Designing a minibinder against Mesorhizobium RimI

A leucine in one helix of the target offers a binder both a side chain to rest against and a backbone to hydrogen-bond with. The target is the ribosomal protein S18 acetylase RimI from Mesorhizobium, and the binder is a 63-residue minibinder. All structures here are computed, so every effect on binding is a prediction rather than a measurement.

Target sequence: MFVRTASERDLPEASRLIGESLHAAYDAIYGADMVDGIARALYSRAALKTAIGRPLSEFLVADDGVAIAGVAFAAAPDDNDRVVDVLGLYVLPALQGRGIGGMLLQELEESFFETERIRLEVDARNLRALGFLEGEGYERKGERREEVLQATLVTLDKSLV

Starting binder: MESLRELLEIIAVMARLSYPGFFDDEFFENVFEGFKEYFSDYFKEDDSSDEEVFEEFKSLVKS

The two are predicted to dock like this:
Amino acid sequence: MFVRTASERDLPEASRLIGESLHAAYDAIYGADMVDGIARALYSRAALKTAIGRPLSEFLVADDGVAIAGVAFAAAPDDNDRVVDVLGLYVLPALQGRGIGGMLLQELEESFFETERIRLEVDARNLRALGFLEGEGYERKGERREEVLQATLVTLDKSLV
Amino acid sequence: MESLRELLEIIAVMARLSYPGFFDDEFFENVFEGFKEYFSDYFKEDDSSDEEVFEEFKSLVKS
């Protein structure tokens, strides 16, 4: 298992992996049909290709030598290149709990040379993700209400300096 | 999710969370095509043209 930069060849497999992860997280909230639609609109091969080409971003896969086991994506905001936002971190549900998320996250932390802080937003109900991130040294910094998703989003960050 | 507008708001918020600052013409076209294709029945139930819905989607994402 090693982490590498994704290429276009990885995008069909990455799209399927993200879809499976979204179903696991959101089917109970939105129903499976809606989650399928979200996945096809926002995480299709074509949509992910847009992300791969973006400057000041990294799109990583965890490669076991045969298939990808996880995907991570991060980018610096346009107005602050000393901060990086992790925008996606996905591991196949059957492979969770094996340190793959930690490998992906640690590689993202090392991918941005001038970055001083790395941060994420996580749904407050996602206790597994919160516990995982706190175990990786992230600290909760605040909350905000996202009424469209009917969710409280927790911001976590970590100093890299 | 009972209306096209409710769907657009959800997709727009998720686009902002997943792709902040990635909002060029290619992004909007790719996402909207997937959205329209999968949710075509909602478009048939709505009085707005596809172009009107597309412009609204872009506005929501940029907001």

That leucine is L42. The binder's first helix runs past target M34, I38 and V148, the following loop reaches target Y43, A51 and R54, and the second helix lies along target D33 to A46. Each variant is built on the best design so far, the reference, and compared with it.

With Y19→L, predicted binding weakens sharply. Binder Y19, in the loop, hydrogen-bonds to the backbone of target L42 and nestles against L42, Y43 and A51. Leucine has no hydroxyl and only grazes the surface, probably sacrificing both the bond and the fit. The starting design remains the reference.

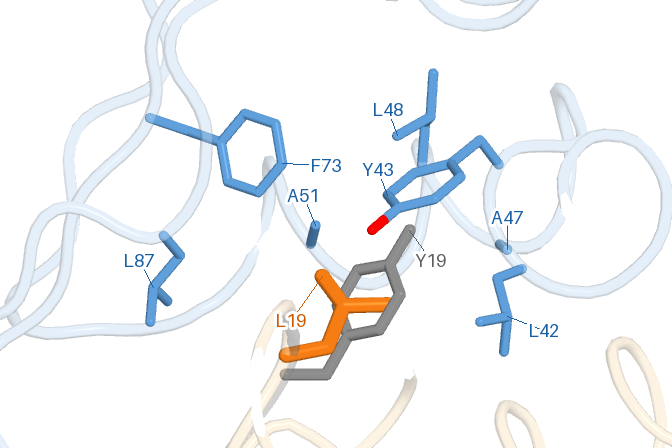
Binder Y19→L near target L42, Y43 and A51, with the old side chain gray, the new one orange and target residues blue. Here and below, any dashes link polar atoms that lie close in one sampled model; some don't hold up in repeat predictions, and the text doesn't count them.

In terms of predicted binding, F27→L is an improvement over the reference. The phenylalanine in the second helix scarcely reaches target T50, whereas leucine settles against both A47 and T50. A smaller, more flexible side chain seems to suit these short neighbors. L27 is carried forward.

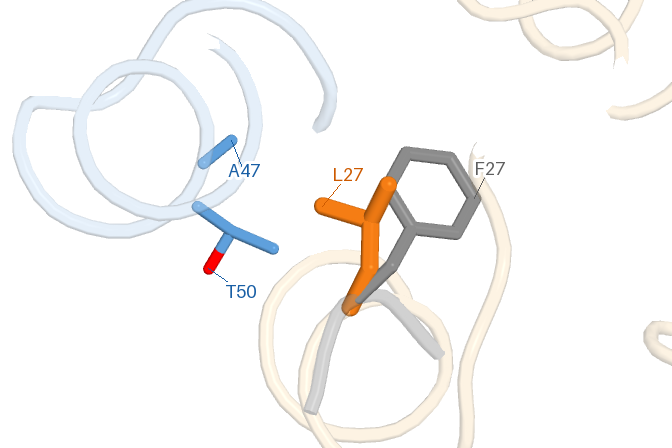
Binder F27→L beside target A47 and T50.

Given E2→R, the variant is expected to surpass the reference. Near the binder's N-terminus, glutamate has no lasting contact, but arginine, a long hydrogen-bond donor, reaches the backbone of target Y30. Binder E37 also gains a salt bridge to target R40, and either contact could contribute. R2 is kept.

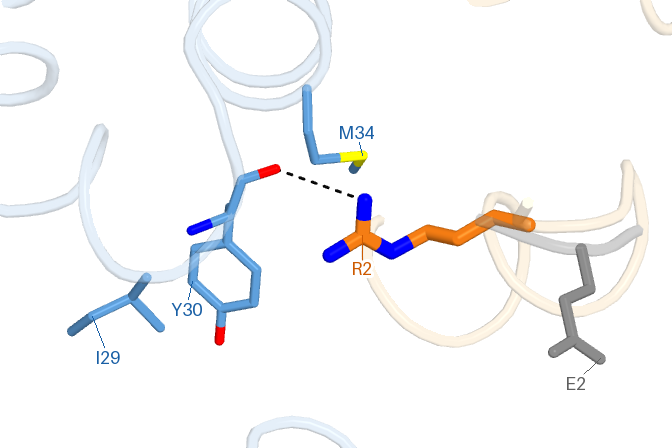
Binder E2→R near target I29, Y30 and M34.

With F22→V, modeled binding comes out weaker than for the reference. Both loop residues touch target R54, and valine adds a hydrogen bond through its backbone. However, binder Y19 loses target F73 and the E37 salt bridge disappears. The short, branched side chain may reseat the loop unfavorably, so F22 stays.

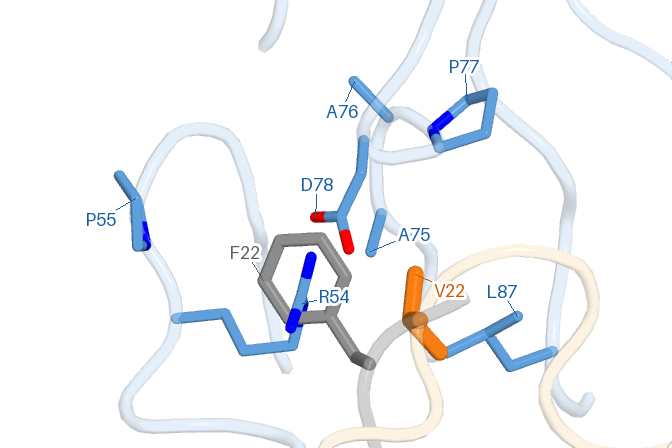
Binder F22→V near target R54, A75 and L87.

Together, I10→L, I11→R, L27→F and F35→W greatly decrease the binder's predicted affinity. The variant has no reliably modeled placement, so its contacts cannot be read. Binder I11 normally lies against target M34, I38 and A41, an unwelcoming place for a charge, but no single substitution can be blamed. None is kept.

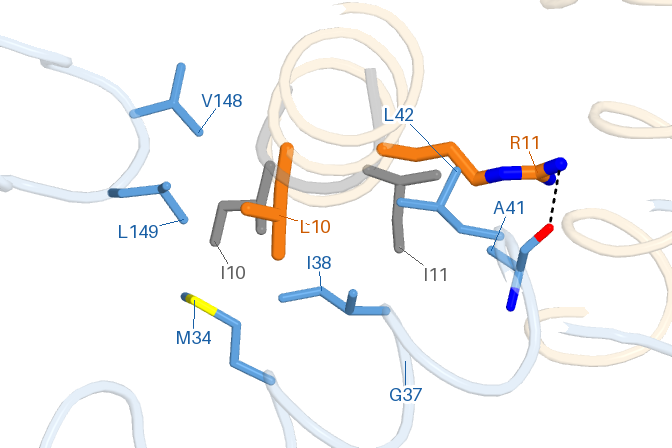
Binder I10→L and I11→R near target M34, I38, A41 and V148.

With L7→K, I10→L, S18→A and Y38→H, predicted binding improves. In the first helix, K7 still touches target M34, L10 trades target V148 for Y30 and I38 while keeping M34, and A18 rests against target Y43 without serine's hydrogen bond. In the second helix, H38 bonds to the side chain and backbone of target D33, where tyrosine bonded to D36. The credit cannot be divided, and this variant becomes the reference.

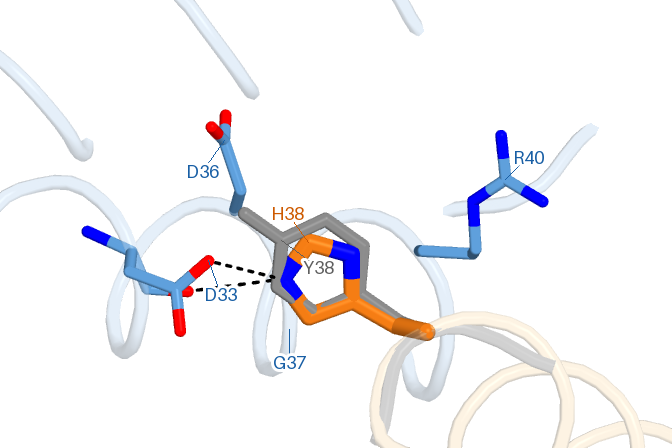
Binder Y38→H among target D33, D36, G37 and R40.

For predicted binding, E9→M is neither a gain nor a loss. Both side chains lean from the first helix onto target V148. Methionine finds no further partner, which suggests that glutamate's carbon stem already supplies the useful contact. E9 stays.

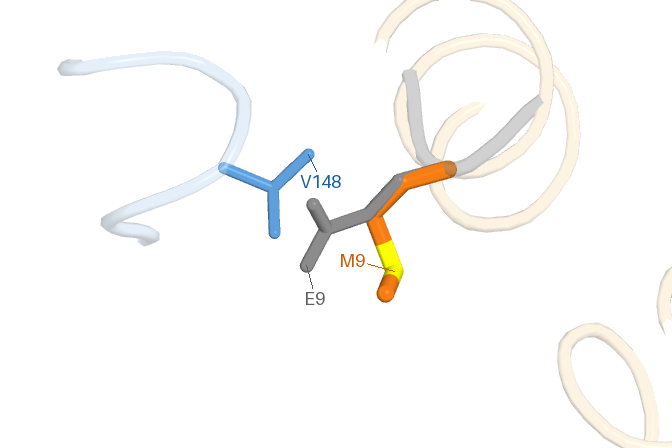
Binder E9→M beside target V148.

Given L10→R, P20→D, F22→G and L27→F, the variant is expected to fall far short of the reference. R10 retains target M34 but loses Y30 and I38, and the other new residues only skim the target. Binder R2 also lets go of target Y30. This widespread loss of nonpolar contact is a plausible cause, and the variant is dropped.

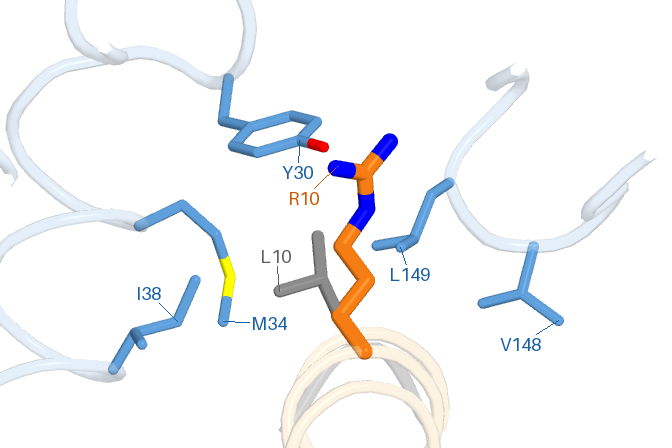
Binder L10→R near target Y30, M34 and I38.

With F22→Q, computed binding comes out about equal to the reference. Here phenylalanine covers target A51, R54, A75 and L87. Glutamine instead hydrogen-bonds to R54 and the A76 backbone, while binder D24 gains a salt bridge to R54. Polar contacts apparently make up for the lost ring, as they did not with the shorter valine. F22 is retained.

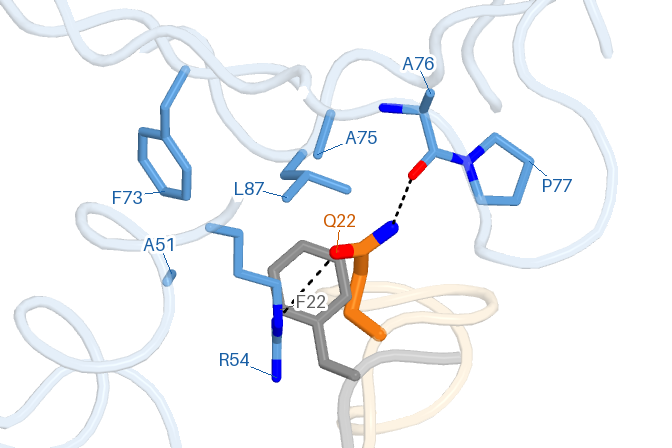
Binder F22→Q near target A51, R54, A75 and A76.

Within the binder, E37→K leaves predicted affinity essentially unaltered. Neither residue holds a steady target contact from this spot on the second helix. The salt bridge to target R40 is already absent in this reference, which may be why reversing the charge is tolerated. E37 remains.

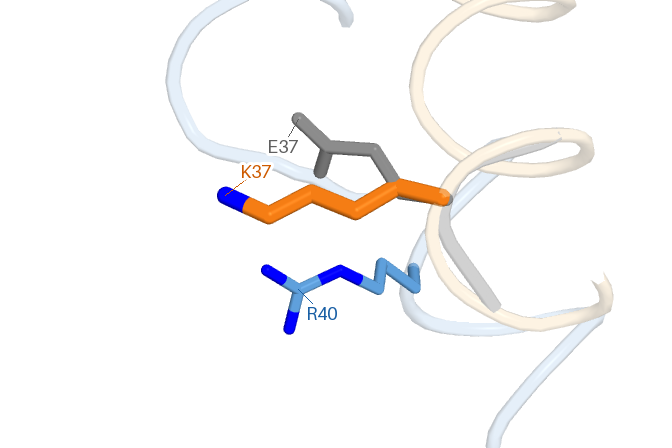
Binder E37→K near target R40.

With K7→G, A18→G, Y19→I and E37→Y, predicted binding drops steeply. The glycines largely give up target M34 and Y43, and may also loosen the first helix. I19 loses the bond to the target L42 backbone, and Y37 finds no partner. The result echoes the earlier removal of Y19, though the causes are mixed here. The reference stands.

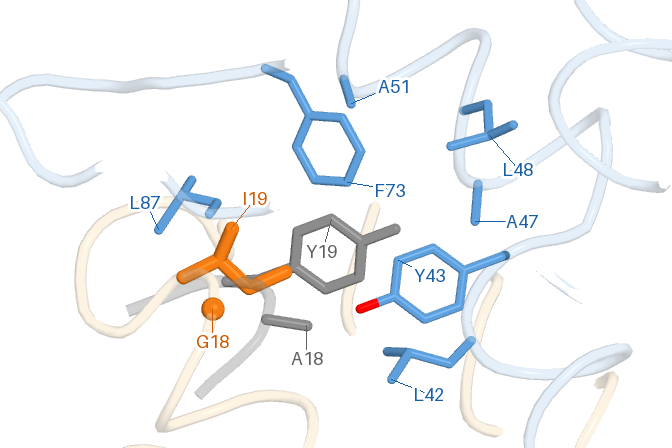
Binder Y19→I and A18→G near target L42, Y43, A51 and L87.

In terms of modeled binding, L17→R is level with the reference. Arginine preserves leucine's contact from the first helix to target L153 and adds a salt bridge and a backbone hydrogen bond with target E121. It also approaches target R144, and repulsion there may cancel the benefit. L17 stays.

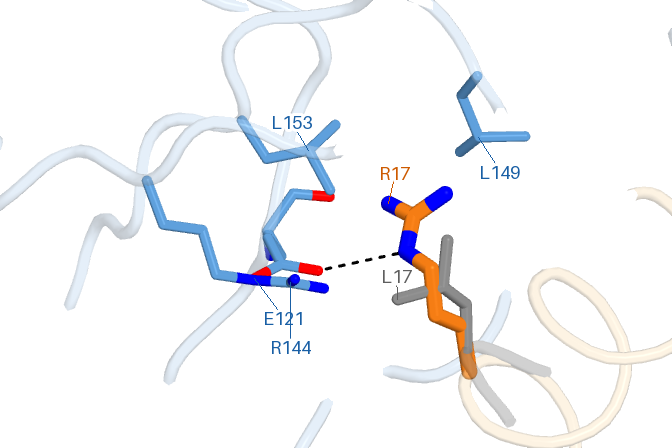
Binder L17→R among target E121, R144 and L153.

Given R2→E, K7→L, A18→S and H38→Y, the variant is expected to bind far more weakly than the reference. These reversions remove the binder's bonds to target Y30 and D33, while restoring those to Y43 and D36. Binder L10 and I11 also slip off target M34. L10 is still present, so it is evidently not enough by itself. The reversions are discarded.

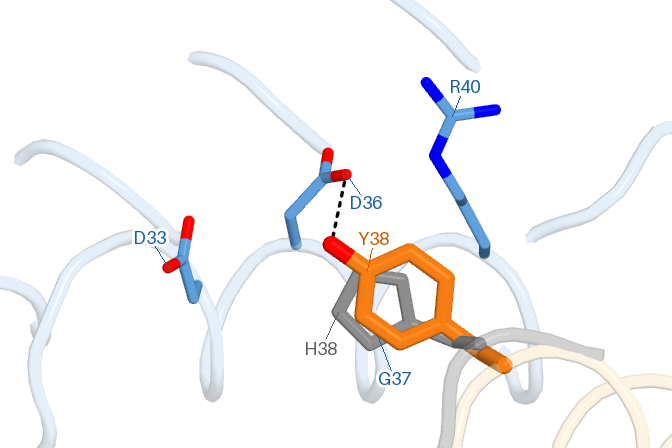
Binder H38→Y among target D33, D36, G37 and R40.

With M14→F, predicted binding comes out much the same as for the reference. Methionine in the first helix meets target I38 and L149, and phenylalanine keeps both while adding Y26 and Y30. There is room for a ring, but the contacts do not explain why it gains nothing. M14 is retained.

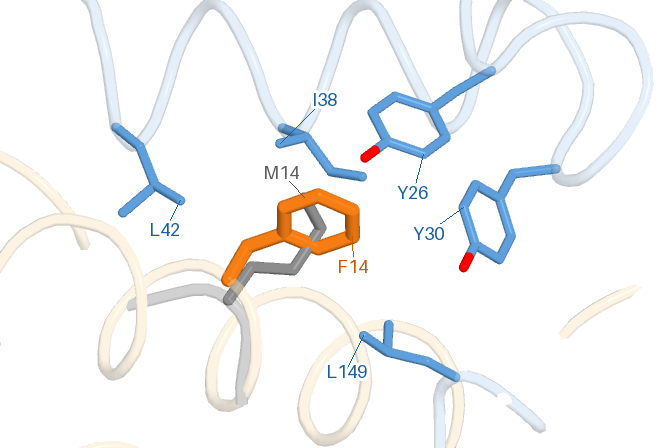
Binder M14→F among target Y26, Y30, I38 and L149.

Combined, E9→K, V31→S, F35→Y and F39→T greatly reduce the expected affinity. K9 drifts from target V148, and Y35, like the phenylalanine before it, only brushes the surface. S31 bonds to the target A41 backbone but loses L42, and T39 abandons target M34 and G37. Lost nonpolar contact along the second helix is a likely contributor. Nothing is carried forward.

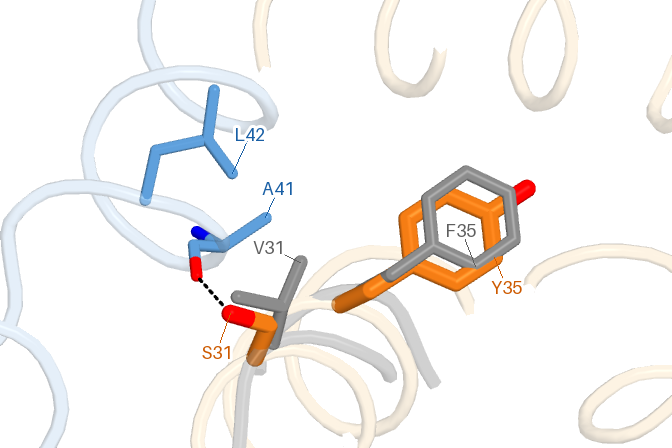
Binder V31→S and F35→Y beside target A41 and L42.

With A18→V, Y19→F, V31→Y and F35→L, modeled binding weakens. V18 keeps target Y43, Y31 shifts from target A41 toward A47, and L35 settles onto A41. F19, lacking the hydroxyl, loses the bond to target L42 along with its snug fit. That hints that a ring alone is insufficient, although the substitution is not isolated. The reference is unchanged.

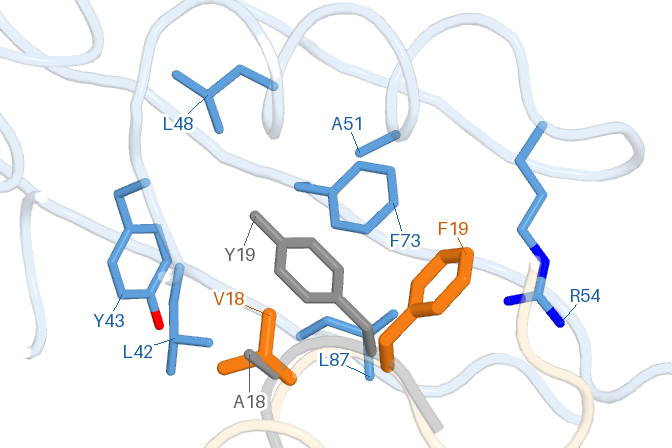
Binder Y19→F and A18→V near target L42, Y43, A51 and R54.

For predicted binding, V31→E is a large step backward. Valine in the second helix sits against target A41 and L42. Glutamate keeps A41 and hydrogen-bonds to target S44, but loses L42, and binder R2 releases target Y30. A carboxylate on this nonpolar patch probably costs more than the new bond repays. V31 stays.

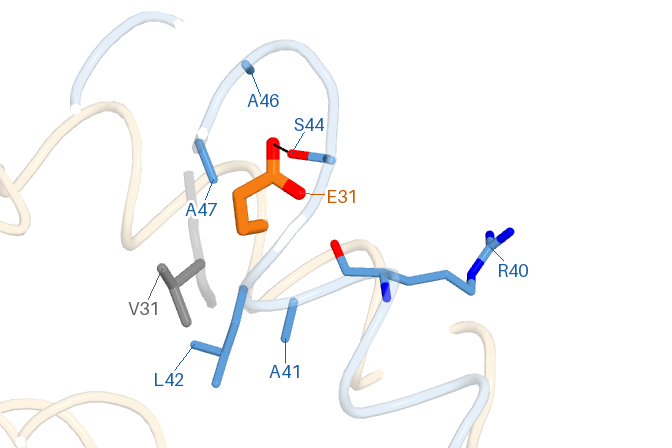
Binder V31→E near target A41, L42 and S44.

Given H38→K, the variant is expected to match the reference. Lysine replaces histidine's hydrogen bonds to target D33 with salt bridges to D33 and D36, and still lies along G37 and R40. Either donor seems to satisfy this acidic patch. H38 is kept.

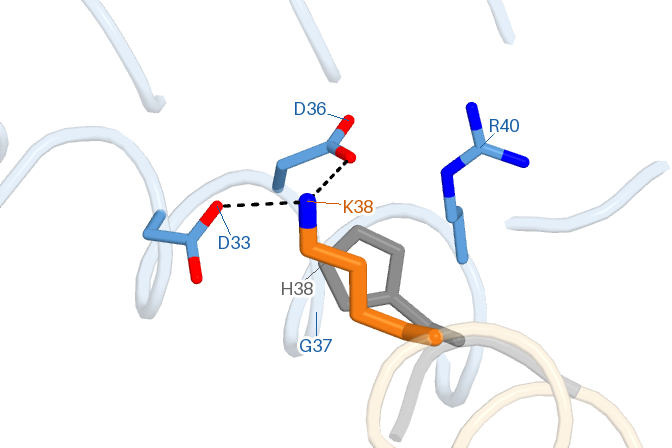
Binder H38→K among target D33, D36, G37 and R40.

With I11→L, Y19→G, F22→A and H38→Q, computed binding comes out far weaker than for the reference. L11 moves off target M34 and I38 toward L42, while Q38 preserves the bonds to target D33. G19 and A22 leave the loop with little to grip the target, a likely though unisolated cause. The variant is set aside.

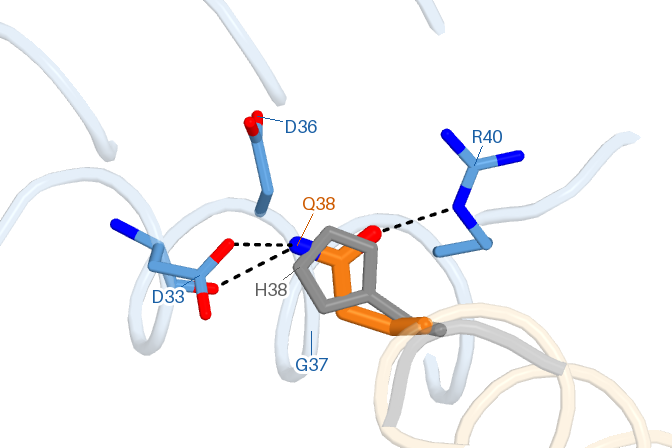
Binder H38→Q among target D33, D36, G37 and R40.

The best design overall carries E2→R, L7→K, I10→L, S18→A, F27→L and Y38→H. Its interface is modeled with confidence, and it is predicted to bind far better than the starting design.

Final binder: MRSLREKLELIAVMARLAYPGFFDDELFENVFEGFKEHFSDYFKEDDSSDEEVFEEFKSLVKS

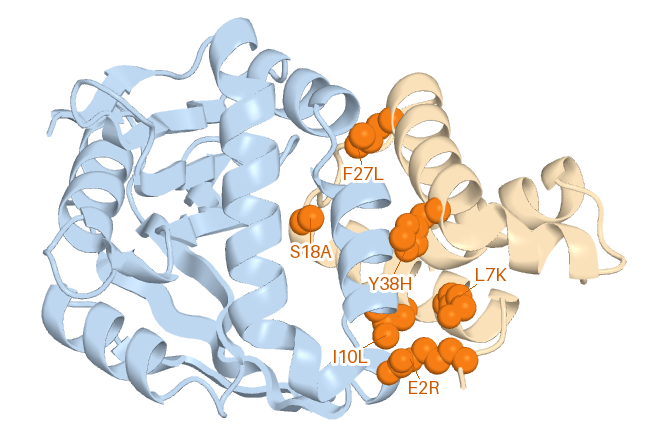
The final complex, with the target pale blue, the binder pale orange and side chains that differ from the start as orange spheres.

The predictions favor a nonpolar center, with binder L10, I11, M14 and F39 covering the patch around target M34 and I38, and V31 against target A41 and L42. In the loop they favor tyrosine at binder position 19, bonded to the target L42 backbone, and phenylalanine or glutamine at 22, facing target R54. Around this center they favor leucine at binder position 27 against target A47 and T50, arginine at 2 to reach the target Y30 backbone, and histidine or lysine at 38 beside target D33.

They argue against replacing binder Y19, putting valine at 22 or placing an acid at 31. Charges at binder positions 10 and 11 and very small loop residues also look unfavorable, though only from combined substitutions. The replacements tried singly at 9, 14, 17 and 37 are tolerated without predicted gain, so an added contact need not mean a better design.